# Shaping a nanobody against methylmalonyl-CoA epimerase

The target is a bacterial methylmalonyl-CoA epimerase: MVKKVDHIAIAVKDIEQATTFYKQLGLDVSAVEEVPDQKVRVAFIPIGETHIELVEPMSKDSPISAFLEKRGEGLHHICLETDQIDHTVEHLQEQGVRMIDKSPRTGSRQTRIAFVHPKANAGVLTELVEHPDDKQSH

The starting binder is this nanobody, numbered sequentially: DVQLVESGGGLVQPGGSLRLSCAASESIEDAFYMAWYRQGPGEQRELVAVIFKFLPDRYADSVKGRFTISRDNAKNMVYLLMSNLRPEDTAVYYCNRDGEEPWGQGTQVTVSS

Predicted structure:
Amino acid sequence: MVKKVDHIAIAVKDIEQATTFYKQLGLDVSAVEEVPDQKVRVAFIPIGETHIELVEPMSKDSPISAFLEKRGEGLHHICLETDQIDHTVEHLQEQGVRMIDKSPRTGSRQTRIAFVHPKANAGVLTELVEHPDDKQSH
Amino acid sequence: DVQLVESGGGLVQPGGSLRLSCAASESIEDAFYMAWYRQGPGEQRELVAVIFKFLPDRYADSVKGRFTISRDNAKNMVYLLMSNLRPEDTAVYYCNRDGEEPWGQGTQVTVSS
């Protein structure tokens, strides 16, 4: 079952500049992290049980650079948390939903993830995530 | 319907290299992904590599570090550069757009000692 919005990822040209708005709202912004195998820099902004991810390309061959060129800065994807990702993915496929991932795969920090094709959700790239060891009171 | 034509297969010795090509009849720029699959004798078709519009490329574990997927949107071409080939890479290789039909005819890669 889908439980909550896990995160919202926003493609930006410059993380340091993009964090200004969130700091002005009084929010905490994490240190910038590099993710070289995805060719991006990331900052996290916790808000309750969810967070904003600001994603900046590290190089012109980053997929985030392609996004910025075609669409500019803006919403890259949303991520929804499920406690039963195998069931959720299977159920969506049985309903004829176009999936990018037809079975879950390993994500960061031992998560399991699956992407839904953007045509299935009004052009919005949607990620499903299941967190490990589901003792997830905050 | 998008027509996909694979080429570049052939017979190669273990450790060799091949570059596969996939020509698309329509623009590939708007596809969310292009992918290479392969099917060995008596096996099911399996994913080899994916190039996404807005996500990092993906590879099957068995080919990571040896294969590279790429695209040329201006030519409507997708490529698979295959290095350090092994006998288990022997298969018919298929290009695909967004997981949709139709599939192309495929191109045979044979790696034999």

Every structure and outcome here comes from computation, and none has been measured in an experiment.

## The CDR1 and CDR2 loops

The binder's Phe32 rests against the target's Ile100, His117, Pro118 and Leu125. Does tyrosine in its place hurt predicted binding? Yes, it does. The candidate has no reliable pose, so the starting design remains the baseline. The added hydroxyl may be costly to bury in this mostly nonpolar patch.

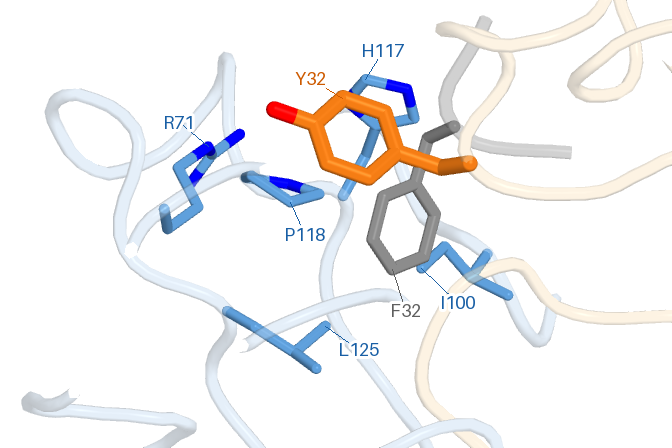
Tyrosine in place of Phe32 near target Ile100, His117, Pro118 and Leu125, with the old side chain gray, the new one orange and target residues blue. Each close-up shows one of several predicted models, with close polar atoms joined by dashes; the discussion ignores those that don't recur across predictions.

The binder's Tyr33 touches target Ile100, its Phe54 lies against target Ala66, Phe67, Lys70 and Arg71, and its Leu55 meets target Phe115 and Leu125. With serine, leucine and phenylalanine in their respective places, is the candidate predicted to bind more tightly? No, more weakly. Its placement is uncertain, and although the new shapes may fit poorly, no single replacement can be blamed.

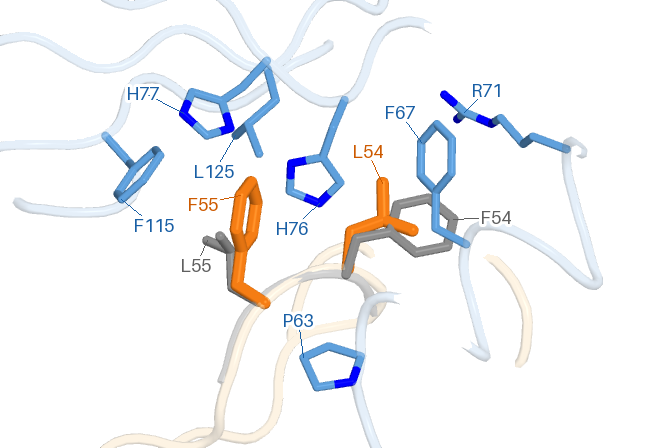
Leucine in place of Phe54 and phenylalanine in place of Leu55, laid onto the baseline pose near target Phe67, Arg71, Phe115 and Leu125.

The binder's Glu29 forms a salt bridge with target Lys70. Is computed affinity lower or higher with threonine there? Lower. No dependable pose emerges, but a short, uncharged threonine cannot make that bridge, which may explain the loss.

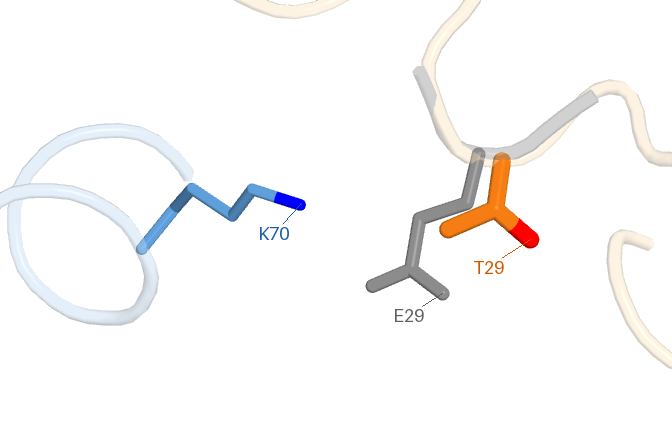
Threonine in place of Glu29, beside target Lys70.

The binder's Lys53 only grazes target Pro63 and Ala66. With leucine in its place, is the nanobody expected to hold on as well as before? Yes, and even better, so this becomes the baseline. Leucine settles against target Lys70, probably using the hydrocarbon part of that side chain while removing a nearby like charge.

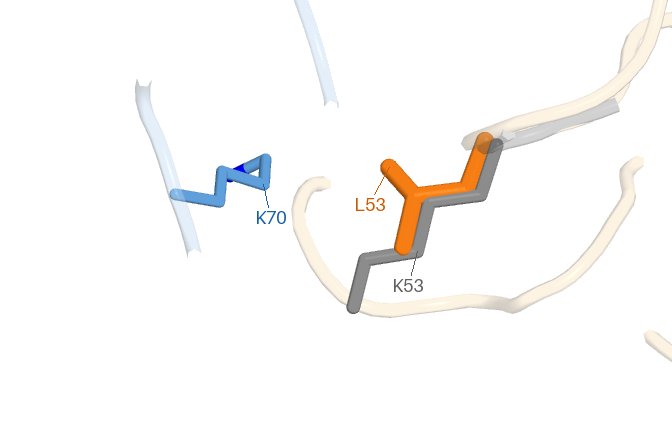
Leucine in place of Lys53, beside target Lys70.

## Around the target's His117 and Lys70

The binder's Tyr33 now brushes target Ile100 and His117, its Phe54 sits against the target's Lys70 helix and His76, and its Asp98 hydrogen-bonds to target His117. Do asparagine, glutamine and leucine in their respective places enhance, preserve or damage predicted affinity? They damage it badly, leaving no trustworthy pose. Losing two aromatic rings and losing a hydrogen bond could both contribute.

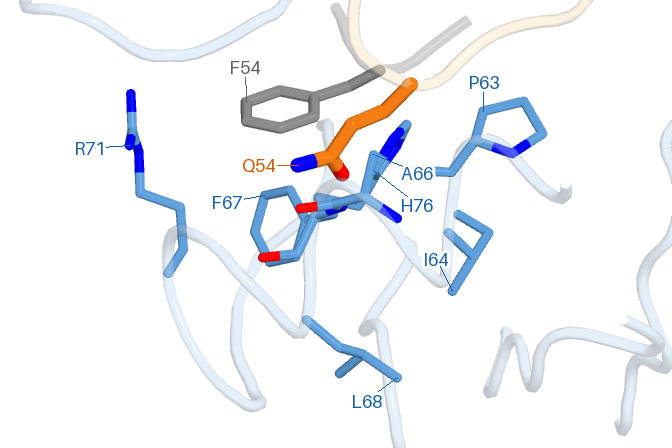
Glutamine in place of Phe54, laid onto the baseline pose near target Ala66, Phe67, Arg71 and His76.

Does valine alone in place of the binder's Asp98, the partner of target His117, hurt modelled binding? Yes, severely. The candidate cannot be placed with confidence. Valine's side chain cannot hydrogen-bond, which suggests that this polar contact matters.

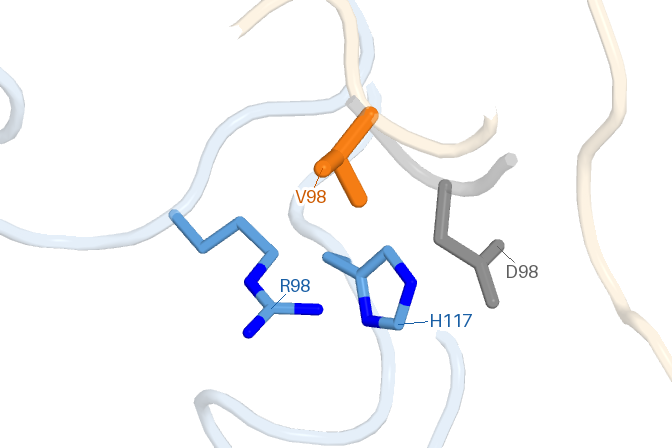
Valine in place of Asp98, laid onto the baseline pose near target Arg98 and His117.

In the baseline, the binder's Asp30 makes a salt bridge with target Lys70. Does proline in its place give tighter predicted binding? No, binding is predicted to be weaker. Proline makes no lasting contact with the target, and besides removing the charge it may constrain the loop unfavorably.

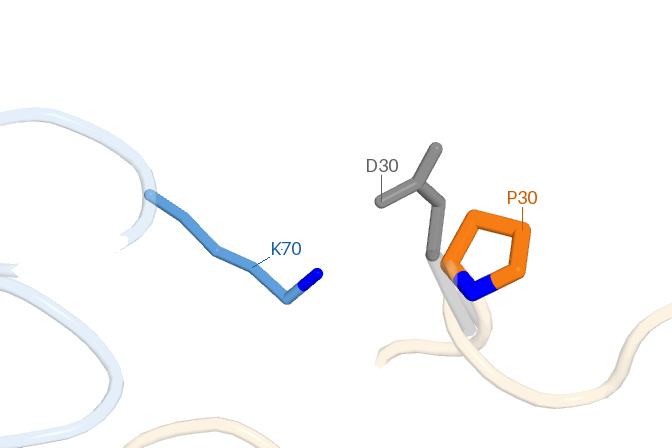
Proline in place of Asp30, beside target Lys70.

## The nonpolar patch around target Ile100

The binder's Phe32 covers target Ile100, His117, Pro118 and Leu125, its Phe52 also leans on that isoleucine, and its Pro56 meets target Gln38 and Pro63. Is computed affinity lower or higher with tryptophan, asparagine and alanine in their respective places? Higher, and all three enter the baseline.

Tryptophan keeps the contacts with target His117, Pro118 and Leu125, while the asparagine and alanine touch the target only lightly. Meanwhile, the binder's Tyr33 and Leu55 close in on target Ile100, and that tyrosine gains a hydrogen bond to the backbone of target Met99. The benefit may come from this shared repacking.

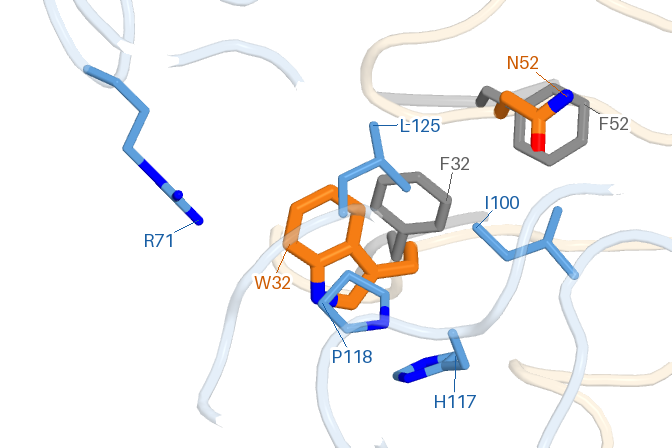
Tryptophan in place of Phe32 and asparagine in place of Phe52, near target Ile100, His117, Pro118 and Leu125.

The binder's Trp32 now lies on target His117, Pro118 and Leu125, its Met34 has no stable target contact, and its Asn52 skims target Ile100. With phenylalanine, threonine and leucine in their respective places, does the modelled nanobody hold on as well? No, far less well.

The phenylalanine and leucine both reach target Ile100, but the binder's Leu55 loses it, and its Tyr33 loses the bond to target Met99. Binder position 32 also gives up target Leu125. The earlier repacking seems partly undone, though the threonine could also be disturbing the nanobody's own fold.

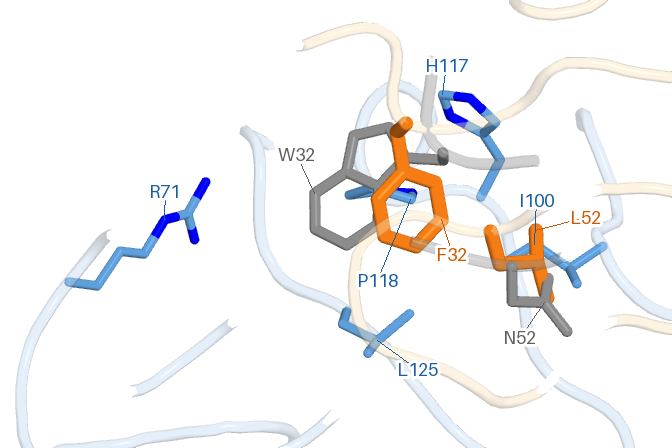
Phenylalanine in place of Trp32 and leucine in place of Asn52, near target Ile100, His117, Pro118 and Leu125.

The binder's Leu55 touches target Ile100, Phe115 and Leu125. Is isoleucine in its place enhancing, neutral or detrimental for predicted affinity? Enhancing, and it is carried forward.

Isoleucine lets go of target Leu125 but keeps the other two contacts. Further along the loop, the binder's Ala56 and Asp57 gain backbone hydrogen bonds to target Arg105, and its Arg58 gains a bond to the backbone of target Ser103. Moving a side chain's branch point apparently helps its neighbors settle.

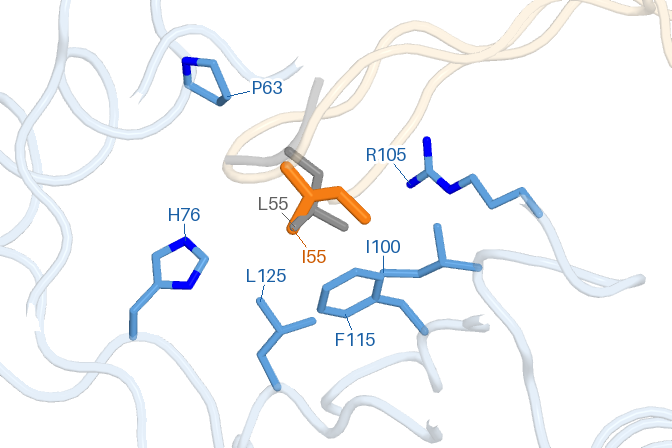
Isoleucine in place of Leu55, near target Ile100, Arg105, Phe115 and Leu125.

## CDR3 and the target's Arg98 to Arg105 stretch

The binder's Glu100 lies against target Arg98 and forms a salt bridge with it. Does glycine in its place hurt predicted binding? No, it is essentially unchanged, and the baseline stays as it is. Glycine makes no consistent contact, so the bridge seems to contribute little, perhaps because water competes for both charges.

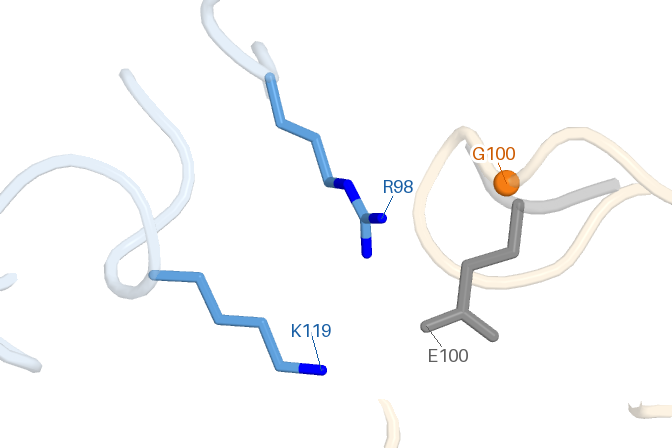
Glycine in place of Glu100, near target Arg98 and Lys119.

The binder's Gly99 and Glu101 flank that contact with target Arg98 but have no firm target partners themselves. With asparagine in place of Gly99 and glycines in place of Glu100 and Glu101, is the nanobody expected to bind more tightly? No, more weakly. The asparagine just reaches target Arg98, and neither glycine engages the target. Adjacent glycines may leave the loop too flexible.

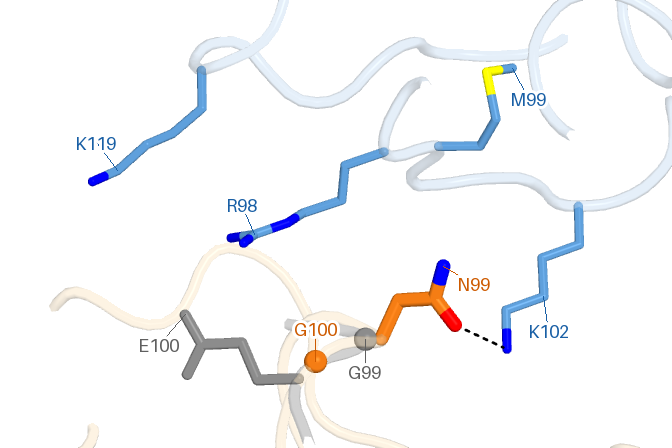
Glycine in place of Glu100 and asparagine in place of Gly99, near target Arg98, Met99 and Lys102.

The next candidate again puts asparagine in place of the binder's unengaged Gly99 and glycine in place of its Glu100, the partner of target Arg98. It also has leucine in place of Tyr33, which rests on target Ile100. Is computed affinity lower or higher? Higher, and all three join the baseline.

Leucine keeps the contact with target Ile100, and glycine stays in faint touch with target Arg98. The asparagine now hydrogen-bonds to the backbone of target Met99 and Ile100 and lies against target Lys102. Since it makes none of these contacts in the previous candidate, it probably depends on the binder's smaller Leu33, its retained Glu101, or both.

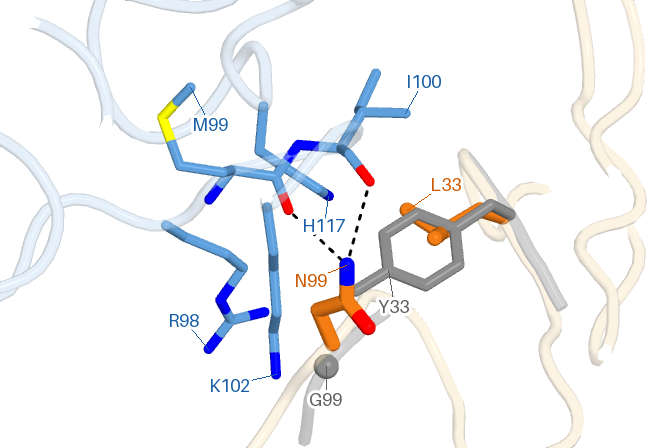
Leucine in place of Tyr33 and asparagine in place of Gly99, near target Met99, Ile100 and Lys102.

The binder's Arg58 forms a salt bridge with target Asp101, hydrogen-bonds to target Ser103 and Pro104, and lies against target Arg105 despite their like charges. Its Leu33 touches target Ile100, and its Gly100 grazes target Arg98. With alanine in place of Arg58, glycine in place of Leu33 and tyrosine in place of Gly100, does the modelled binder hold on as well? No, much less well.

Alanine retains only the contact with target Arg105, glycine loses target Ile100, and the bond from binder Asp98 to target His117 disappears. Tyrosine both touches and hydrogen-bonds to target Arg98, apparently too little to compensate.

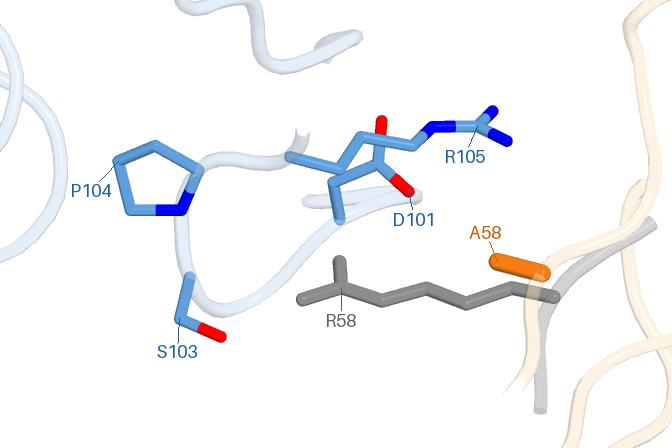
Alanine in place of Arg58, near target Asp101, Ser103, Pro104 and Arg105.

## Where CDR1 and CDR3 meet the target

The binder's Glu29 pairs with target Lys70, its Trp32 covers target His117, Pro118 and Leu125, and its Arg58 bonds to target Asp101, Ser103 and Pro104. Do tryptophan, tyrosine and phenylalanine in their respective places enhance, preserve or damage predicted affinity? They damage it.

The new tryptophan lies on target Lys70 and keeps a backbone hydrogen bond to it, tyrosine misses target Leu125, and phenylalanine touches only target Arg105. Aromatic packing seems a poor trade for the lost salt bridges and hydrogen bonds, though the replacements' effects cannot be separated.

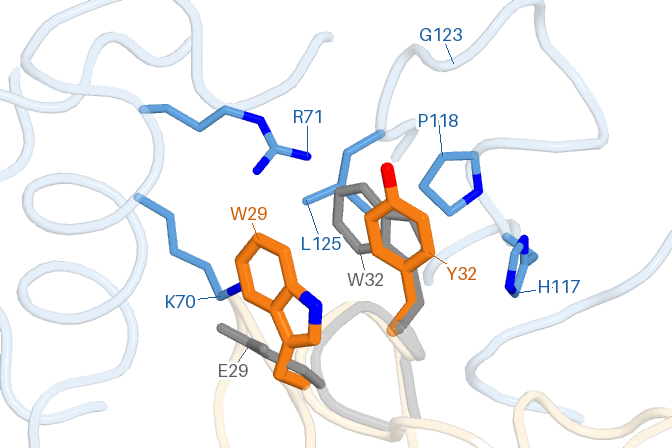
Tyrosine in place of Trp32 and tryptophan in place of Glu29, near target Lys70, His117, Pro118 and Leu125.

The binder's Asp98 both touches and hydrogen-bonds to target His117. Does asparagine in its place hurt predicted binding? Yes, greatly, and no convincing pose remains. Asparagine is nearly the same size and can still hydrogen-bond, so the site probably needs the charged carboxylate itself.

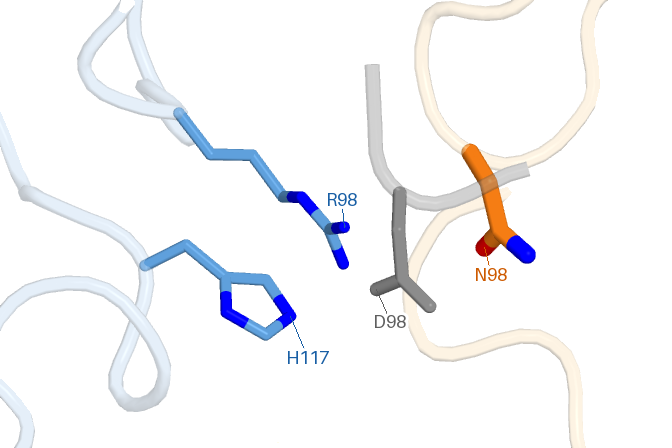
Asparagine in place of Asp98, near target Arg98 and His117.

With tyrosine in place of the binder's Asp98, at that same contact with target His117, is the candidate predicted to bind more tightly than the baseline? No, far more weakly. Its position on the target is unresolved. Bulk may add to the trouble, but the missing carboxylate is common to every replacement tried here.

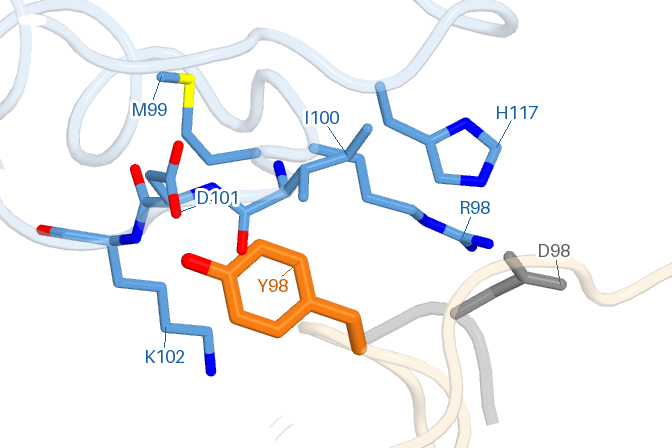
Tyrosine in place of Asp98, laid onto the baseline pose near target Arg98, Ile100 and His117.

The binder's Leu33 rests on target Ile100. Is computed affinity lower or higher with alanine in its place? Lower, so leucine stays. Alanine scarcely reaches the isoleucine, and the bond from binder Asp98 to target His117 is lost, as in the candidate with glycine here. A larger side chain may both cover the nonpolar surface and support that bond.

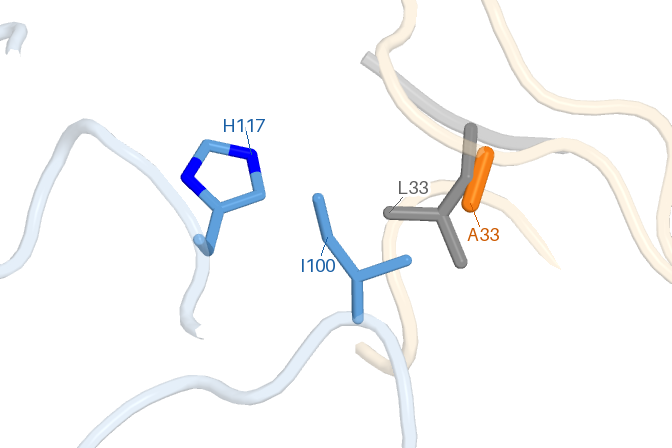
Alanine in place of Leu33, near target Ile100 and His117.

## The whole interface

The best design is the baseline that gains Leu33, Asn99 and Gly100 on top of Trp32, Asn52, Leu53, Ile55 and Ala56. It is predicted to bind far better than the starting nanobody, and its interface is modelled with confidence.

Its sequence is: DVQLVESGGGLVQPGGSLRLSCAASESIEDAWLMAWYRQGPGEQRELVAVINLFIADRYADSVKGRFTISRDNAKNMVYLLMSNLRPEDTAVYYCNRDNGEPWGQGTQVTVSS

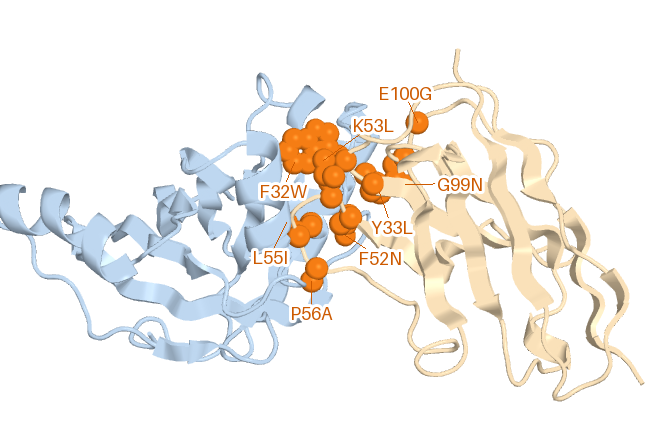
The final complex, with the target pale blue, the binder pale orange and side chains that differ from the start as orange spheres.

The predictions favor a binder that covers the target's nonpolar surface with well-fitted side chains. That means tryptophan at binder position 32 against target His117, Pro118 and Leu125, leucine at 33 against target Ile100, and isoleucine at 55 against target Ile100 and Phe115. On the target's Lys70 helix, they favor leucine at binder position 53, a retained phenylalanine at 54, and acidic residues at 29 and 30.

The clearest polar preference is for aspartate at binder position 98, facing target His117. The binder's Arg58 and Asn99 add hydrogen bonds along the target's backbone, although their value, like that of its Trp32 and Phe54, is inferred from combined replacements. The salt bridge to target Arg98 appears dispensable.

The predictions argue against replacing the binder's Asp98 even with asparagine, removing the acids that pair with target Lys70, putting tyrosine at binder position 32, or cutting its position 33 down to a tiny side chain.